# Shaping a minibinder for a tRNA methyltransferase

The target is a protein from Rhodobacterales annotated as tRNA-(Guanine-N1)-methyltransferase, and the sequence used here may be a single domain of it.

Target sequence: MTQFIDIGATTDIPVRGARIVRTLHGDIALFHTASGAIYAVDEYLEGKAGPLSNGIQHDEKVTDPMRNWIFDLATGEAQGADEGCVGTYEVKVEKGRVLLAVSAVLAQVAAE

The site centers on a target strand running from Ala18 to Thr23. Around it lie the target's Gln3, Ile5, Asp6 and Ile7, a stretch that includes Asp12 and Pro14, and the nonpolar Val102, Val105 and Leu106.

The binder has 64 residues and starts as: PNFLTIDYPIPVSKKEMDKKIKEFIKNLKGIEVKKVEKEKDGAWLSVLYEDQPAIIRLKFKMKN

In silico complex, binder last:
Amino acid sequence: MTQFIDIGATTDIPVRGARIVRTLHGDIALFHTASGAIYAVDEYLEGKAGPLSNGIQHDEKVTDPMRNWIFDLATGEAQGADEGCVGTYEVKVEKGRVLLAVSAVLAQVAAE
Amino acid sequence: PNFLTIDYPIPVSKKEMDKKIKEFIKNLKGIEVKKVEKEKDGAWLSVLYEDQPAIIRLKFKMKN
Repeated sequence: MTQFIDIGATTDIPVRGARIVRTLHGDIALFHTASGAIYAVDEYLEGKAGPLSNGIQHDEKVTDPMRNWIFDLATGEAQGADEGCVGTYEVKVEKGRVLLAVSAVLAQVAAE
Repeated sequence: PNFLTIDYPIPVSKKEMDKKIKEFIKNLKGIEVKKVEKEKDGAWLSVLYEDQPAIIRLKFKMKN
């Protein structure tokens, strides 16, 4: 069973805005879209895109401020002629709380 | 130990910050809080997850 960590209320993330969870393995941007959805993706695509949290949201997508690449927030995929993919993380909303997969923030050493 | 920082982007008063720290701790399931160290703009939580220590930092943007 996948475990989740409660990282705050949906209202802690501005609508059409984002918040950041910083981890030892990279930063995660959590978006609160105009439709009310919450998505979690990598803050950067190394050397190509980011910081996505500073990007402009539209239609469940975000346009990065560095190169104006458009990423789908649900899939992490670049759109149109843009290339690449940012990682996505499991997130759900329960009773107004944002629950992020523990695996996204706490690394587990692989079994030998 | 594992370390994560959770940013709160909406500016808050001191009272609002204290409330949100309490809410975070109250809603933290399966993670034991051992110590809370408050600062002017946040808190450091020493926690245990599956018997492993971790640090959770809550960082706020303060209203002046």

Every structure and binding outcome described here comes from computational prediction, and none has been measured. Each step makes one or more substitutions in the best design so far and is judged against that design.

## The first strand and the edges of the interface

Is Y8F/N27G harmful or helpful to the complex with the target? Harmful, by a large predicted margin. Binder Tyr8 rests against target Asp12, and binder Asn27, in the helix, against target Asp6. Phe8 only grazes the target, and Gly27 makes no lasting contact.

The binder's first strand also shifts its hold, gaining a backbone hydrogen bond to target Leu24 while losing the one to target Ile20, and binder Ile6 leaves target Val21. Polar groups may suit the two aspartates, and glycine can weaken a helix, but neither substitution is tested alone. Both are discarded.

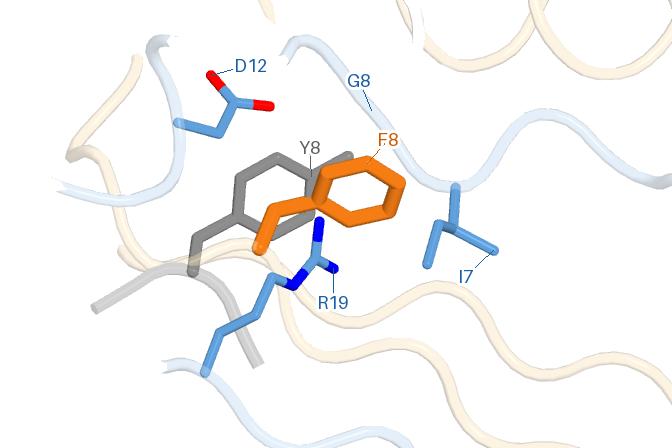
Y8F near target Ile7, Gly8, Asp12 and Arg19, with the old side chain in gray, the new one in orange and the target's residues in blue. Only one of the repeated predictions is pictured each time, with dashes for its possible hydrogen bonds; the discussion ignores those that don't recur across predictions.

Does L4K/I6V make the binder bind the target better? No, predicted binding is far worse. In the starting design, binder Leu4 lies against target Val105 and Leu106, and binder Ile6 against target Ile7 and Val21. The variant cannot be placed reliably on the target. Lysine brings a charge to a nonpolar patch and valine offers less surface than isoleucine, so either could be responsible.

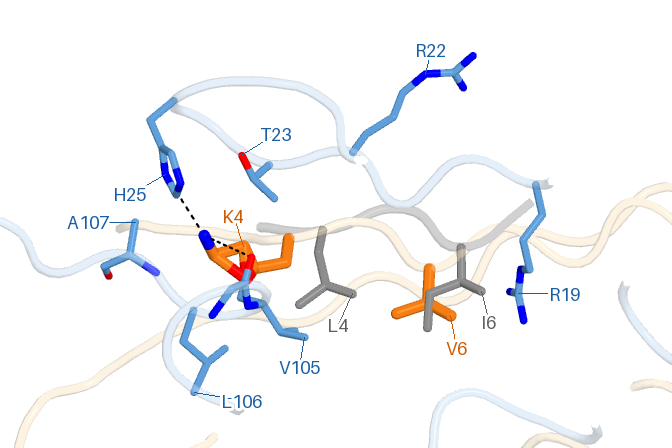
L4K/I6V, with target residues including Arg19, Arg22, Val105 and Leu106.

Might the E50V variant be expected to bind the target more poorly? Yes, much poorer binding is expected. Binder Glu50 sits in a loop and only brushes target Gln3, while Val50 has no consistent partner. Elsewhere, target Val21 trades its contact with binder Ile6 for one with binder Leu4. These small changes do not explain so large a drop. The starting design remains the best so far.

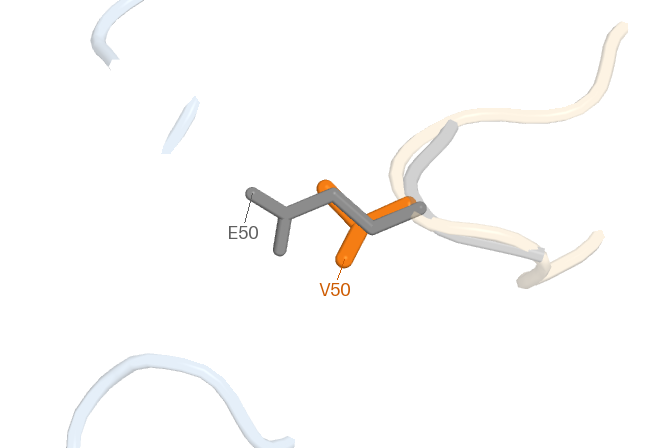
E50V, with the old binder laid onto the new pose and no target residue near enough to be drawn.

## The patch around target Val102 and Leu106

What is the verdict on Y49I? Neutral, in the prediction. Binder Tyr49, on the fourth strand, contacts target Val102 and Leu106. Isoleucine keeps both partners, and binder Glu50 now also reaches target Val102. This suggests that the patch accepts a nonpolar side chain without needing a ring or a hydroxyl. With no clear gain, the substitution is left behind.

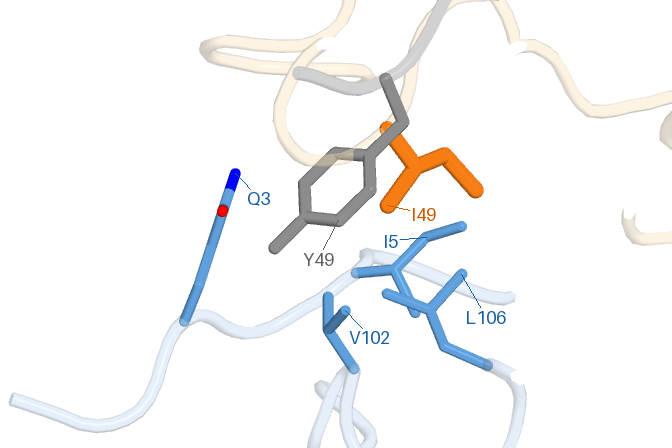
Y49I beside target Gln3, Ile5, Val102 and Leu106.

Does L4A/Y49F give tighter, looser or the same binding? Tighter, as modelled. Binder Ala4 keeps target Val105 but gives up the contact that leucine made with target Leu106. Binder Phe49 holds target Val102 and Leu106 and adds Gln3. Binder Ala54 now meets target Leu106, and binder Asp7 settles against target Ile20.

A smaller residue at binder position 4 may let the surfaces fit together better, and removing the hydroxyl at 49 may suit the nonpolar patch. The credit cannot be divided between them. The pair is carried forward in the new best design so far.

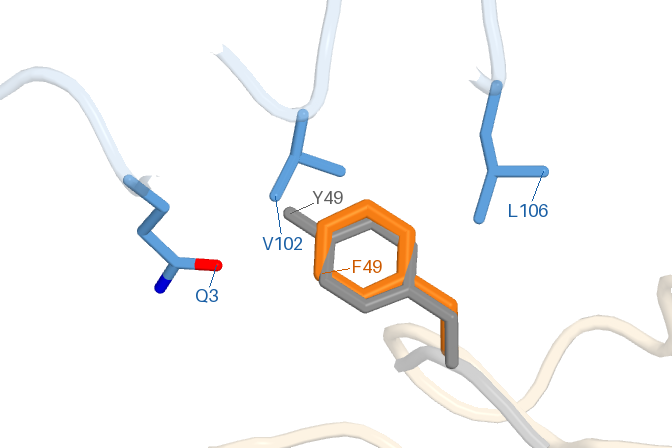
Y49F beside target Gln3, Val102 and Leu106.

## The paired strands and their neighbors

Is D7N harmful or helpful to the complex? Neither; it is predicted to be roughly neutral. Binder Asp7 makes backbone hydrogen bonds with target Arg19 and Ile20, leans on that isoleucine, and forms a salt bridge with target Arg22. Asparagine preserves the hydrogen bonds but loses the packing and the salt bridge, while binder Glu23 picks up target Arg97. The charge at position 7 therefore seems dispensable, although Asp7 stays in the design.

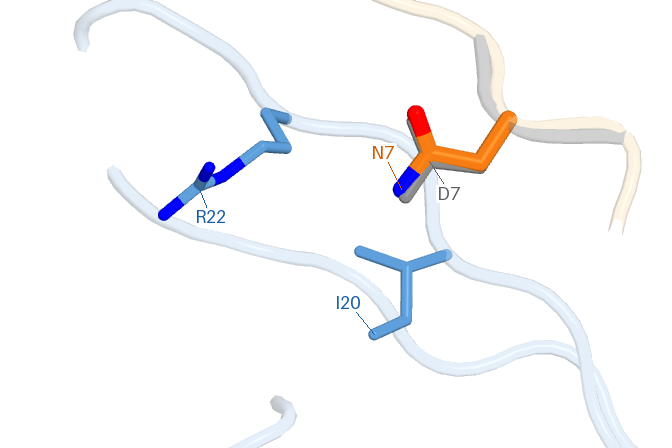
D7N with target Ile20 and Arg22.

Does T5Q/I31V improve binding? No, computed binding stays about the same. Binder Gln5, like threonine, pairs its backbone with that of target Arg22 and lies against the same residue. Shortening binder Ile31 to valine removes a loop contact with target Ile5, and binder Asp7 loses its packing against target Ile20. Backbone pairing is open to many side chains, which may explain the tolerance at position 5. Neither substitution is kept.

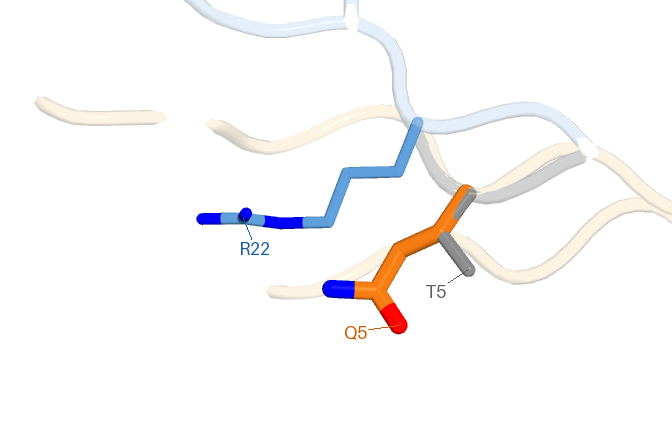
T5Q next to target Arg22.

Might F3A/I56A be expected to bind more poorly, or better? Far more poorly, according to the prediction. Binder Phe3 covers target Leu24, whereas binder Ile56, on the fifth strand, only skims target Ile5 and Leu106. With both cut back to alanine, no dependable arrangement of the complex emerges. The loss of the ring may cost interface packing, and the loss of isoleucine may loosen the binder's own fold, but this step cannot separate the two.

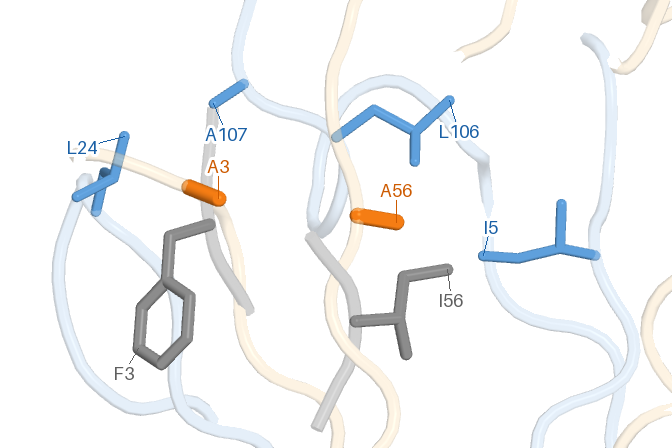
F3A/I56A with target Ile5, Leu24, Leu106 and Ala107.

What is the verdict on D7P? Strongly detrimental to predicted binding. Binder Pro7 retains the backbone hydrogen bond to target Arg19 and still touches target Ile20, but loses the backbone pairing with Ile20 and the salt bridge with target Arg22. Binder Ile6 also parts from target Val21. New contacts, from binder Phe3 to target Leu24 and from binder Phe24 to target Ile5 and Asp6, do not compensate.

D7N lost the same salt bridge at little cost, so the backbone is the likelier cause. Proline has no amide hydrogen to donate and fits poorly within a paired strand.

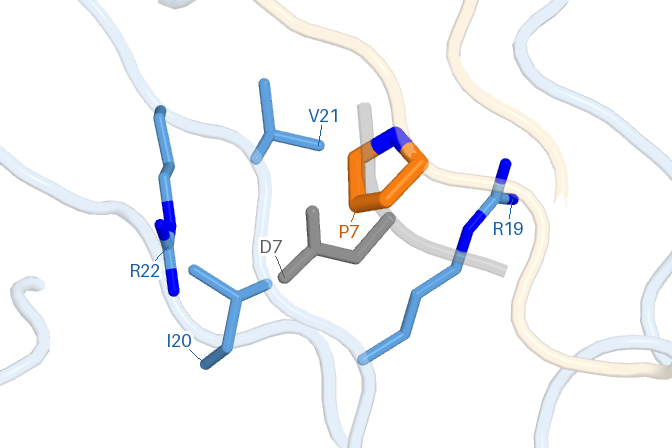
D7P alongside target Arg19, Ile20, Val21 and Arg22.

Is binding tighter, looser or the same with A4T/T5S? About the same, as computed. Binder Thr4 stays against target Val105 and adds a hydrogen bond to its backbone. Binder Ser5 keeps the backbone pairing with target Arg22 but loses threonine's packing there. Contacts from binder Leu28 to target Ile5 and from binder Ala54 to target Leu106 also disappear. The gain and the losses may cancel, and the design retains Ala4 and Thr5.

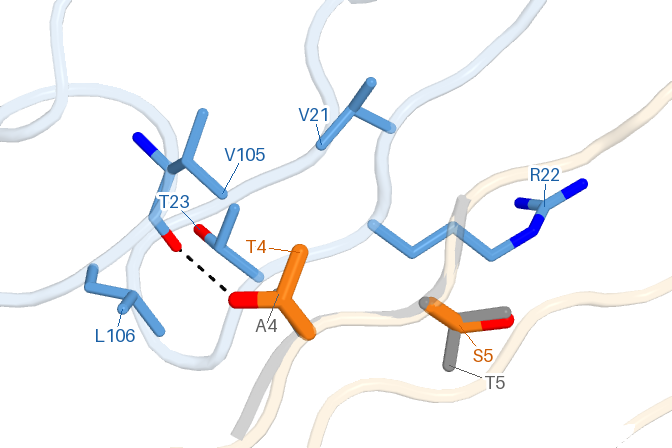
A4T/T5S with target Val21, Arg22, Thr23, Val105 and Leu106.

## The nonpolar face, from target Leu106 to Ile5 and Ile7

Does F49D harm or help the complex? It is predicted to harm it greatly. Binder Phe49 reaches target Gln3, Val102 and Leu106, of which aspartate keeps only Leu106. A new contact between binder Tyr8 and target Arg19 does not make up the difference. Tyrosine, isoleucine and phenylalanine all span target Val102 and Leu106, so aspartate is probably too short, and its charge costly to remove from water.

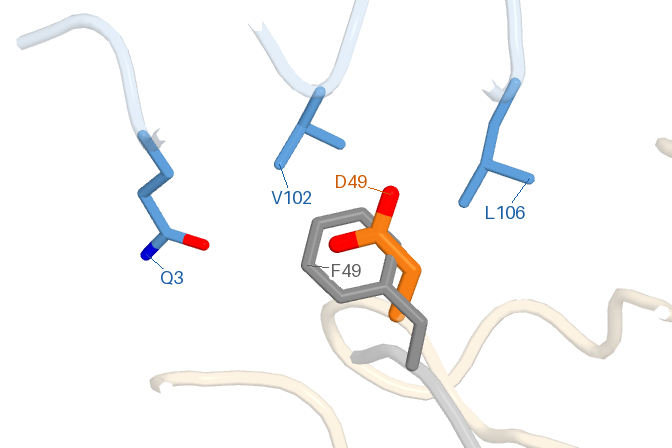
F49D beside target Gln3, Val102 and Leu106.

Does L28D make the binder hold the target better? No, modelled binding is much worse. Binder Leu28, in the loop after the helix, sits against target Ile5, while Asp28 makes only glancing contact with target Ile5 and Asp6. The leucine contact also vanished with A4T/T5S at little cost, so its loss alone seems insufficient. Placing a carboxylate near both a nonpolar side chain and another aspartate is probably the larger problem.

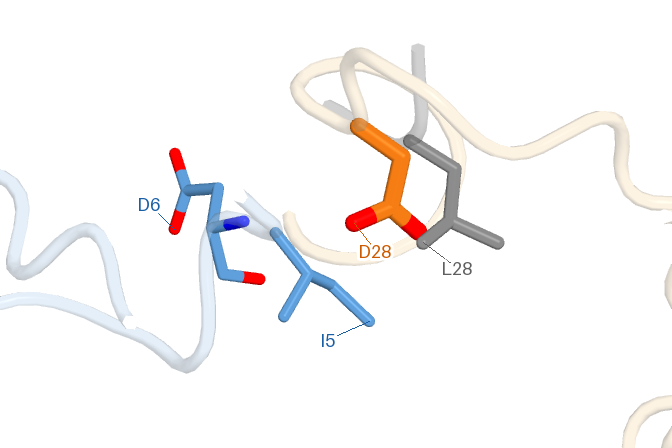
L28D near target Ile5 and Asp6.

Might N27L/L28F be expected to weaken binding, or to strengthen it? Much weaker binding is expected. Binder Asn27 and Leu28 meet target Asp6 and Ile5, respectively, but the variant's position is too uncertain for new contacts to be assigned. Leucine may be a poor neighbor for the aspartate, or phenylalanine may be too bulky at position 28. Added nonpolar surface does not by itself ensure a fit.

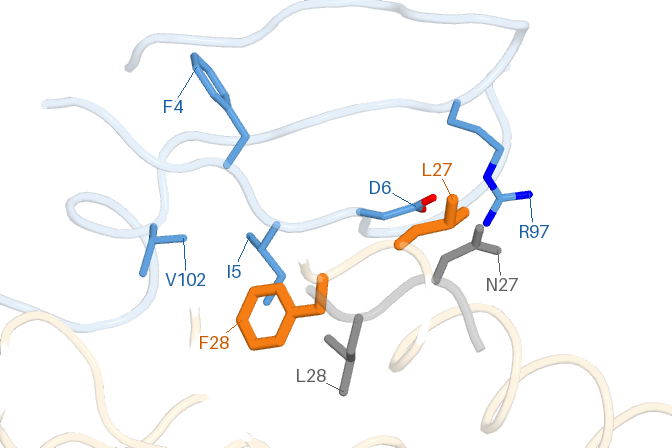
N27L/L28F with target Phe4, Ile5, Asp6, Arg97 and Val102.

What is the verdict on F24W/I56T? Detrimental, with a large predicted loss. In the best design so far, binder Phe24 extends from the helix to target Ile7, and binder Ile56 lies at the fringe of target Ile5 and Leu106. The variant yields no trustworthy model of the complex. Tryptophan may crowd the space that phenylalanine fills, while threonine may put a polar group where the binder needs a nonpolar one.

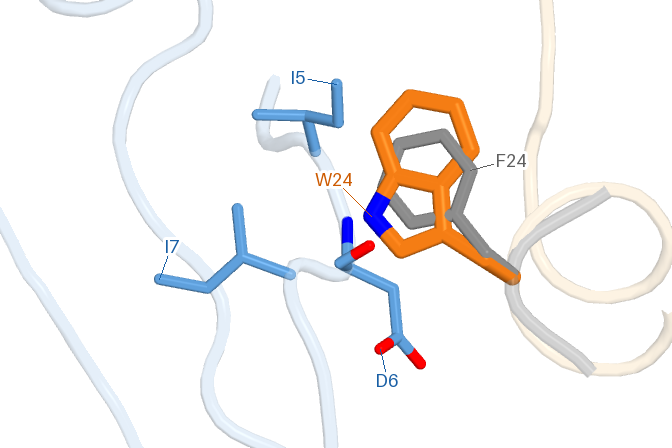
F24W, with the variant laid onto the earlier design's pose, near target Ile5, Asp6 and Ile7.

Does F24N/L28I leave binding tighter, looser or unchanged? Far looser, in the prediction. The substitutions replace the binder side chains that meet target Ile7 and Ile5, and again the binder finds no well-defined placement. Asparagine gives up a broad nonpolar ring, and isoleucine branches closer to the backbone than leucine does. Either might disturb the packing. The L4A/Y49F design remains the best so far.

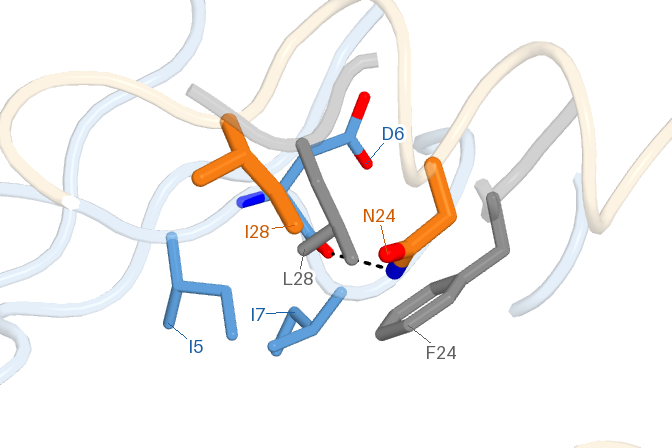
F24N/L28I near target Ile5, Asp6 and Ile7.

Is I6L harmful or helpful to the complex? Helpful, as predicted. Binder Leu6 touches target Ile7 and Val21, just as isoleucine does, and binder Tyr8 gains a contact with target Arg19. Leucine has the same size and nonpolar character as isoleucine but branches differently, so it may sit more comfortably and let the strand adjust. The contacts alone do not establish that explanation. The substitution is carried forward.

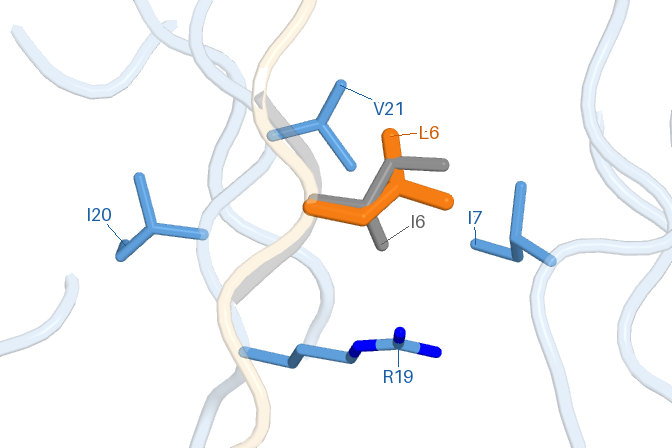
I6L among target Ile7, Arg19, Ile20 and Val21.

## The interface as a whole

The best design overall carries L4A/I6L/Y49F. It is predicted to bind better than the starting design, and its interface is modelled with confidence.

Final sequence: PNFATLDYPIPVSKKEMDKKIKEFIKNLKGIEVKKVEKEKDGAWLSVLFEDQPAIIRLKFKMKN

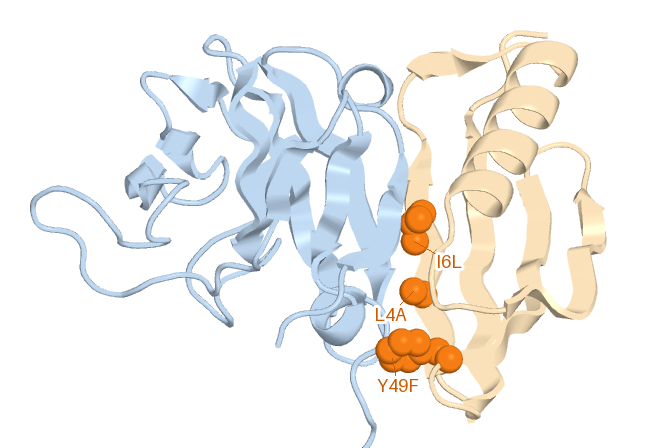
The whole final complex, with the target in pale blue, the binder in pale orange and the side chains changed by L4A/I6L/Y49F as orange spheres.

The predictions favor a binder strand whose positions 5 and 7 pair with the backbone of target Arg22 and Ile20. Side chains here have some freedom: glutamine and serine appear at 5 in neutral variants, and asparagine serves about as well as aspartate at 7.

Beside this strand, they favor nonpolar side chains of suitable shape. Leucine at binder position 6 meets target Ile7 and Val21, and a sizable hydrophobic residue at 49 covers target Val102 and Leu106. Phenylalanine at 49 does well together with a small residue at 4, either alanine or threonine, against target Val105. Binder Leu28 is worth keeping, and so probably are Phe3, Tyr8, Phe24, Asn27 and Ile56, although these were changed only in pairs.

The predictions argue against proline at binder position 7, aspartate at 28 or 49 and, less certainly, lysine at 4. They also disfavor valine in place of binder Glu50, for reasons the contacts leave open.